User: The target is a DUF4469 domain-containing protein from the Patescibacteria group, possibly a single domain of it.

Target sequence: MSDLKLEFLTLCDFAMTSSEGKLSVIGMFDRMFITQTPAKFLRFFIVAIISGKPDSEVKITYSVQSPVKKETLNPKEVNVKIGSGGRANLIVDVANFPLPETGEYKLFILANGKSLGSNSFFVSKTSTPSNKKTVN

Starting nanobody, numbered sequentially along the chain: DVQLQASGGGSVQAGGSLRLSCVASQNLPEDYTLGWYRQVPGSQRERVALIFRVMRLYAGSVEGRFTISRDNAKNSIYLQMNNLKPEDSAVYYCRADLEKDYWGQGTQVTVSS

Co-folded model of the target and the binder:
Amino acid sequence: MSDLKLEFLTLCDFAMTSSEGKLSVIGMFDRMFITQTPAKFLRFFIVAIISGKPDSEVKITYSVQSPVKKETLNPKEVNVKIGSGGRANLIVDVANFPLPETGEYKLFILANGKSLGSNSFFVSKTSTPSNKKTVN
Amino acid sequence: DVQLQASGGGSVQAGGSLRLSCVASQNLPEDYTLGWYRQVPGSQRERVALIFRVMRLYAGSVEGRFTISRDNAKNSIYLQMNNLKPEDSAVYYCRADLEKDYWGQGTQVTVSS
Repeated sequence: MSDLKLEFLTLCDFAMTSSEGKLSVIGMFDRMFITQTPAKFLRFFIVAIISGKPDSEVKITYSVQSPVKKETLNPKEVNVKIGSGGRANLIVDVANFPLPETGEYKLFILANGKSLGSNSFFVSKTSTPSNKKTVN
Repeated sequence: DVQLQASGGGSVQAGGSLRLSCVASQNLPEDYTLGWYRQVPGSQRERVALIFRVMRLYAGSVEGRFTISRDNAKNSIYLQMNNLKPEDSAVYYCRADLEKDYWGQGTQVTVSS
């Protein structure tokens, strides 16, 4: 519990774990482009890698805060077991994510009620329909 | 260096209400995870409620009956406990956690049937 650390946190187009336990993260991004507000992002994945005491169980929660400091994703707690090698992968499939504003959105990860870390993504308005996602 | 002072406990009959307060010795920025925990003798402390920025989480046994809140101007955290049950009897502790983990001294809640 005391040595929990967030090793990796990203948004991506797709993520999965192979039958051999290998994590694939495809199409990482930190920017979304929309033509109007409100908008929706139809589907993406959140990937987190957490390290801690081997074989321990941890309650993980994630939360997204909008540019106007409102919650845009209902939080859930899930139990995650830290592997014998001291790591766990969390893959969250997100559908129909609301984008009520442009600006900076912040993704937070909590473990056992303690904030482990965060990452930001940015939503910008464009006159051109966006197929672009960028990673900085 | 954060000191937390919990208060508001007492004795109440089942179905009653209590409001717990926890005053911090200094301002607690939004990065702090704040919460209320409870403990009965012989058991581990269990999380009752947590607040982090706009997020609020409750133990399943208290959801719909308890409400956690904060007042930044008063450096205070509250737990409104409604429709109390005998199994809610415990010592309640407030917690503030960031780099270090700070606990209040506890306040006793006793619910009689």

The structures, and every verdict on whether binding rises, falls or holds, are computed rather than measured.

What happens with the binder swaps F52->Y, R53->H, D97->E and L98->I?

Advisor: Computed binding stays about level, so the start remains the running best. In CDR2, Y52 lies against the target's F108, L110 and S115 as phenylalanine does, and H53 keeps the contact with F108. In CDR3, E97 still meets target K114, while I98 loses a faint touch there. Binder T33 also loses its packing and hydrogen bond to target G113.

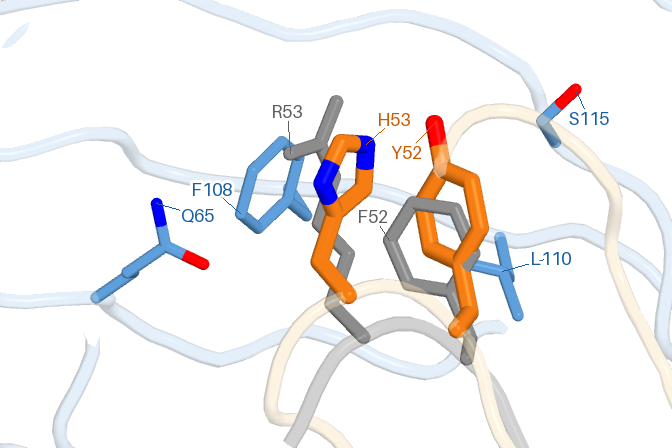
F52->Y and R53->H near target F108, L110 and S115, with old side chains gray, new ones orange and target residues blue. In every panel, a dashed line is a polar contact in that particular model; some don't hold up in repeat predictions, and the text doesn't count them.

User: What about R53->G with V54->M?

Advisor: The pair brings a large predicted loss and is dropped. In the running best, binder R53 rests on target F108, and V54 on the target loop of K69, K70 and E71. The candidate cannot be placed reliably, so its contacts are unknown. Glycine removes the side chain covering F108, a plausible cost, but methionine may contribute.

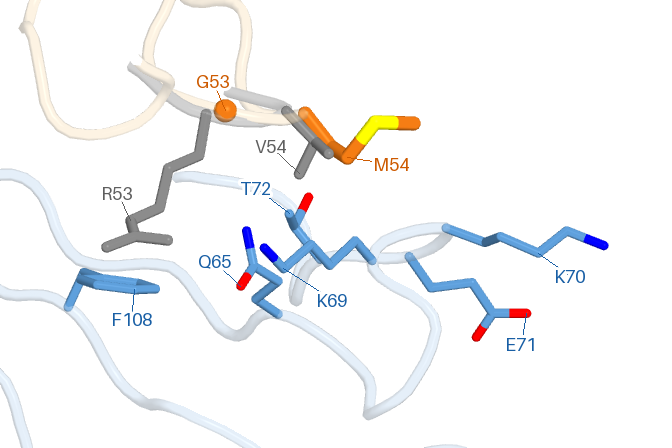
R53->G and V54->M beside target Q65, F108 and the stretch from K69 to T72.

User: How do L50->Y and R53->K fare?

Advisor: This candidate is predicted to bind more weakly and is set aside. Binder L50, in CDR2, originally sits against target L110 and G113, and no dependable arrangement emerges after the swaps. Tyrosine may be too bulky there, or lysine may cover target F108 less well than arginine's flat tip.

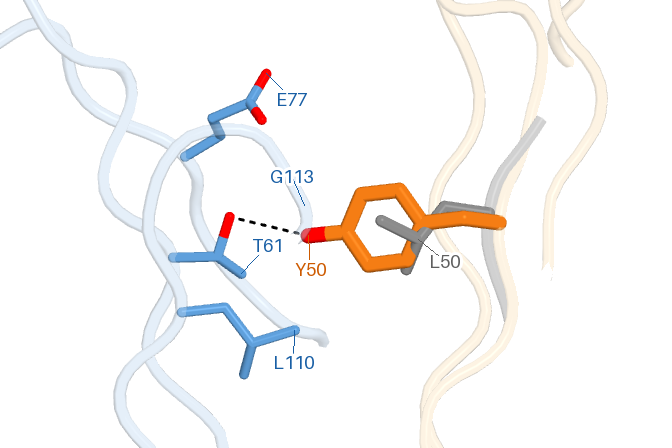
L50->Y with target T61, E77, L110 and G113.

User: And T33->A alone?

Advisor: Predicted binding is essentially unchanged, and threonine stays. Binder T33, in CDR1, nestles against target G113 and hydrogen-bonds to its backbone, whereas alanine only grazes L110, G113 and S115. That hydrogen bond therefore seems dispensable.

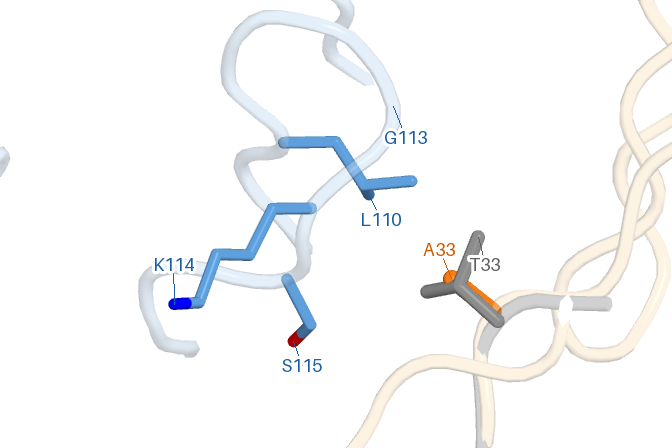
T33->A next to target L110, G113, K114 and S115.

User: What comes of E30->K, F52->W, L57->F and R95->Y together?

Advisor: Computed binding goes down sharply, and none is kept. Beforehand, binder E30 forms a salt bridge with target K69, F52 covers the F108 patch, L57 lies on target T61, P75 and E77, and R95 brushes target N112. The new complex is too uncertain to read. Lysine could repel K69 and the larger rings could crowd the target's strands, but no single swap can be blamed.

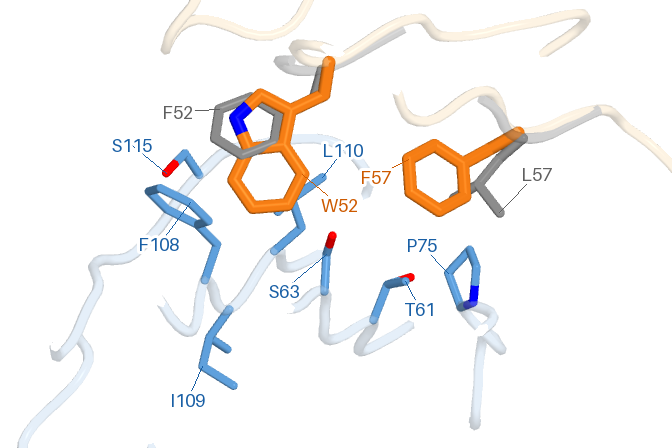
F52->W and L57->F, overlaid on the running best's pose, near target T61, P75, F108 and L110.

User: What do T33->P and L50->I do?

Advisor: They cause a large predicted loss, leaving the running best as it is. Both original binder residues touch target G113, and the candidate has no trustworthy placement. Since alanine is tolerated at 33, the missing hydroxyl is an unlikely explanation. Proline may distort the backbone, or isoleucine's branching may fit poorly against target L110.

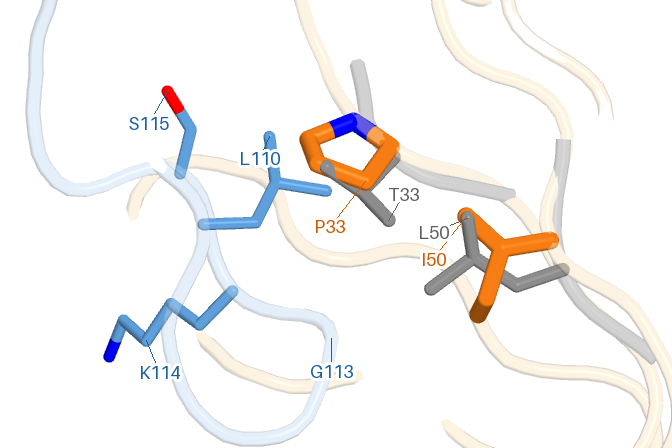
T33->P and L50->I facing target L110, G113, K114 and S115.

User: How about R53->K with L57->K?

Advisor: Computed binding goes down, so neither carries forward. The old side chains contact target F108 and the T61, P75 and E77 surface, respectively; where the lysines would sit is unclear. A charge at 57 may suit that surface less than leucine does, despite nearby E77. However, both candidates containing R53->K lose ground, so that swap could be responsible.

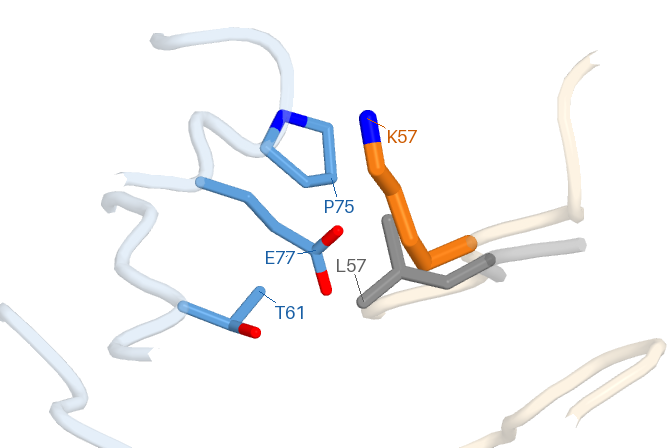
L57->K beside target T61, P75 and E77.

User: What is the effect of L98->R?

Advisor: There is no appreciable predicted change, and leucine is retained. Either residue at this CDR3 position only skims target K114, suggesting that the side chain lies at the margin of the interface.

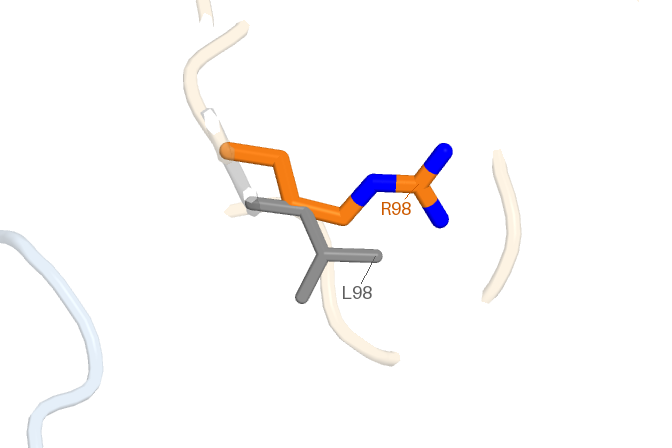
L98->R, with no target residue near enough to be drawn.

User: And E30->Q with R53->M?

Advisor: The candidate is predicted to bind far more weakly and is discarded. Its position on the target is unresolved. Neutral glutamine cannot reproduce binder E30's salt bridge to target K69, and methionine lacks the flat, charged group that arginine can offer target F108. Either could matter.

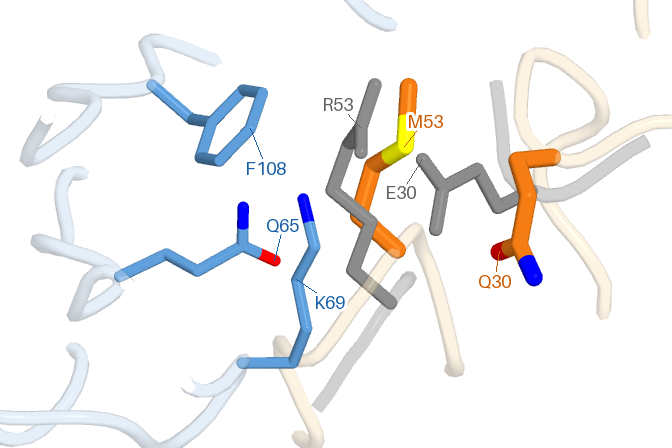
E30->Q and R53->M with target Q65, K69 and F108.

User: What does V54->S do?

Advisor: It gives a predicted gain, and this candidate becomes the running best. Valine leans on target K69, K70 and E71. Serine keeps K70 and E71, trades K69 for Q65 and adds a hydrogen bond to E71, while binder L57 slips off target T61. This charged loop probably prefers a hydrogen-bonding partner to a purely hydrophobic one.

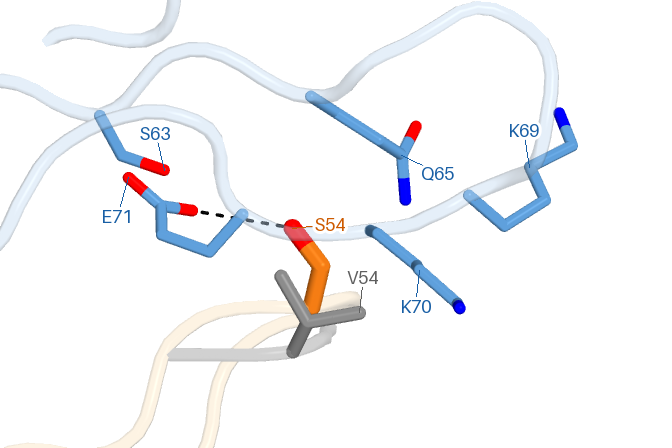
V54->S among target S63, Q65, K69, K70 and E71.

User: On that background, what about P29->S and M55->L?

Advisor: Computed binding goes up, and both swaps join S54 in the running best. Binder M55, in CDR2, touches target T61, S63 and P75; leucine retains the latter two and reaches L110 in place of T61. Its compact hydrophobic shape may fit well between P75 and L110. Position 29, in CDR1, has no stable target contact either way, though an indirect effect is possible. Binder R53 also ends up near the like-charged target K106.

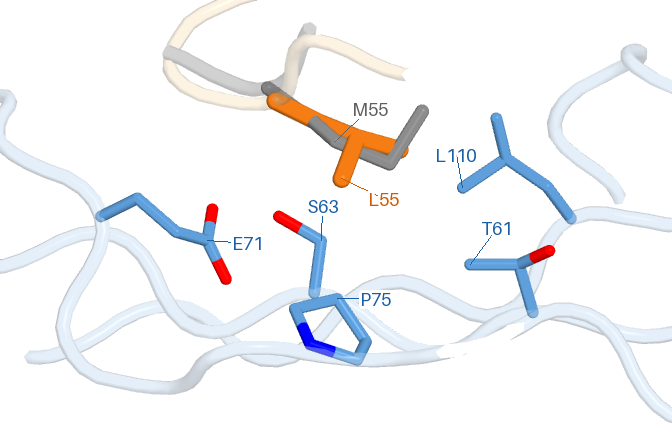
M55->L amid target T61, S63, P75 and L110.

User: How do F52->Y and D97->W turn out?

Advisor: The predicted loss is large, and both are rejected. In the running best, binder F52 covers target F108, L110 and S115, while D97 just reaches K114. The candidate yields no convincing bound arrangement. Tyrosine at 52 is tolerated in the first candidate, which casts suspicion on the bulky tryptophan, although the backgrounds differ.

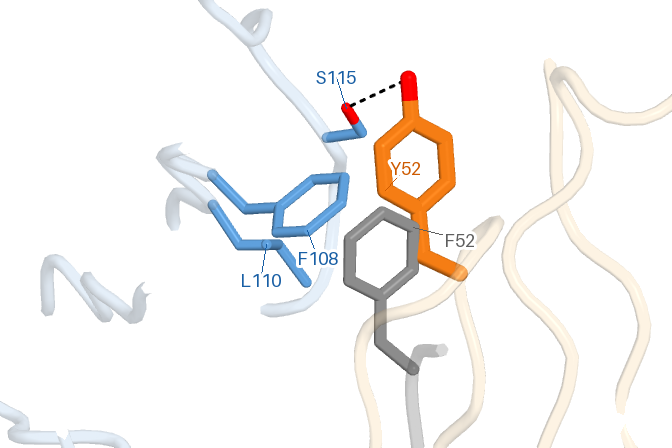
F52->Y against target F108, L110 and S115.

User: What about R53->T by itself?

Advisor: Computed binding falls steeply, so arginine stays. Binder R53 lies against target F108, whereas threonine makes only glancing contact with F108 and Q65. Neither removing the charge near target K106 nor restoring binder L55's contact with target T61 compensates. A short, branched side chain apparently cannot cover the aromatic ring. Histidine keeps that contact in the first candidate, consistent with a need for reach and a flat surface.

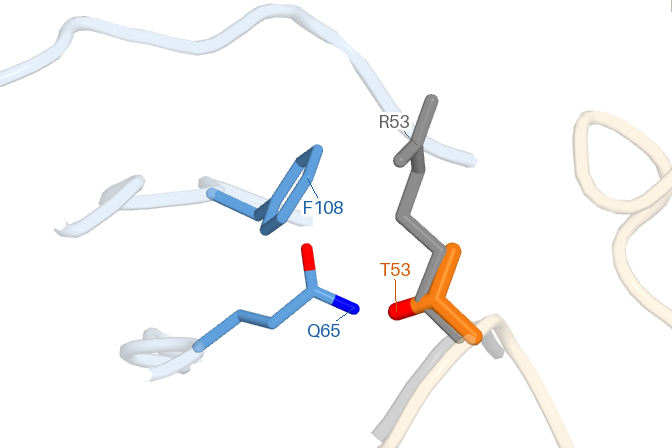
R53->T near target Q65 and F108.

User: And L98->K?

Advisor: Predicted binding holds steady, and the running best is unchanged. Binder residue 98 now hydrogen-bonds to target K114 through its backbone, which works with either leucine or lysine. Binder L55 picks up target T61 without evident benefit.

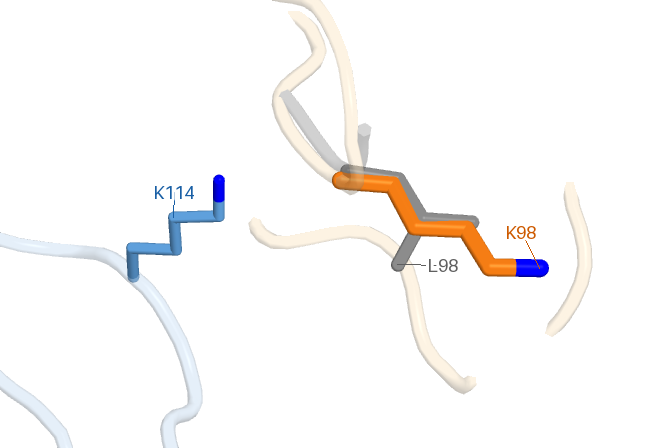
L98->K beside target K114.

User: What happens with T33->V, S54->Q, D97->N and E99->D?

Advisor: This candidate is predicted to bind more tightly and becomes the running best. Binder V33 gives up the hydrogen bond to target G113 but fits against L110, G113, K114 and S115. Q54 preserves serine's contacts and hydrogen-bonds to target Q65 as well as E71, plausibly thanks to its longer amide side chain.

In CDR3, N97 settles more fully against target K114, while D99 loses a marginal contact with it. Binder R95 gains a hydrogen bond to the backbone of target N112 and contact with G113. Meanwhile, binder L50 leaves G113, and L98 loses its bond to K114. Broader packing and new hydrogen bonds may outweigh these losses, but the credit cannot be divided among the swaps.

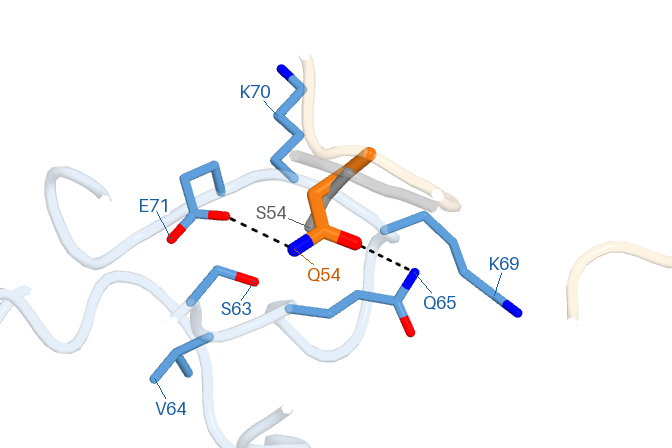
S54->Q with target S63, Q65, K70 and E71.

User: Which design is best overall?

Advisor: That last candidate, which carries P29->S, T33->V, V54->Q, M55->L, D97->N and E99->D. It is predicted to bind far more tightly than the start, with moderate confidence in the modelled interface.

Final sequence: DVQLQASGGGSVQAGGSLRLSCVASQNLSEDYVLGWYRQVPGSQRERVALIFRQLRLYAGSVEGRFTISRDNAKNSIYLQMNNLKPEDSAVYYCRANLDKDYWGQGTQVTVSS

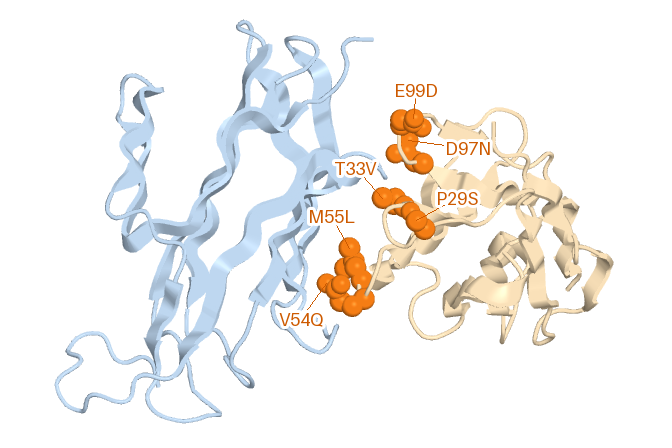
The whole final complex, with the target pale blue, the binder pale orange and side chains that differ from the start as orange spheres.

User: What does this target want from a binder?

Advisor: The predictions favor a CDR2 that covers the target's exposed hydrophobic residues. That means an aromatic ring at binder position 52 over target F108 and L110, arginine at 53 on F108, and leucines at 55 and 57 around target P75. Position 54 does best with a polar side chain, serine or glutamine, that hydrogen-bonds to target E71.

Around that core, the binder's framework R47 pairs with target E77, though no swap tests it. Binder V33, R95 and N97 meet the target stretch from N112 to S115. Position 33 accepts small side chains without a hydroxyl, and 98 is permissive.

The predictions argue most directly against a short side chain at 53. They also disfavor proline at 33, tryptophan at 52 or 97, and the replacements tried for E30, L50 and L57, though those warnings rest only on combined swaps.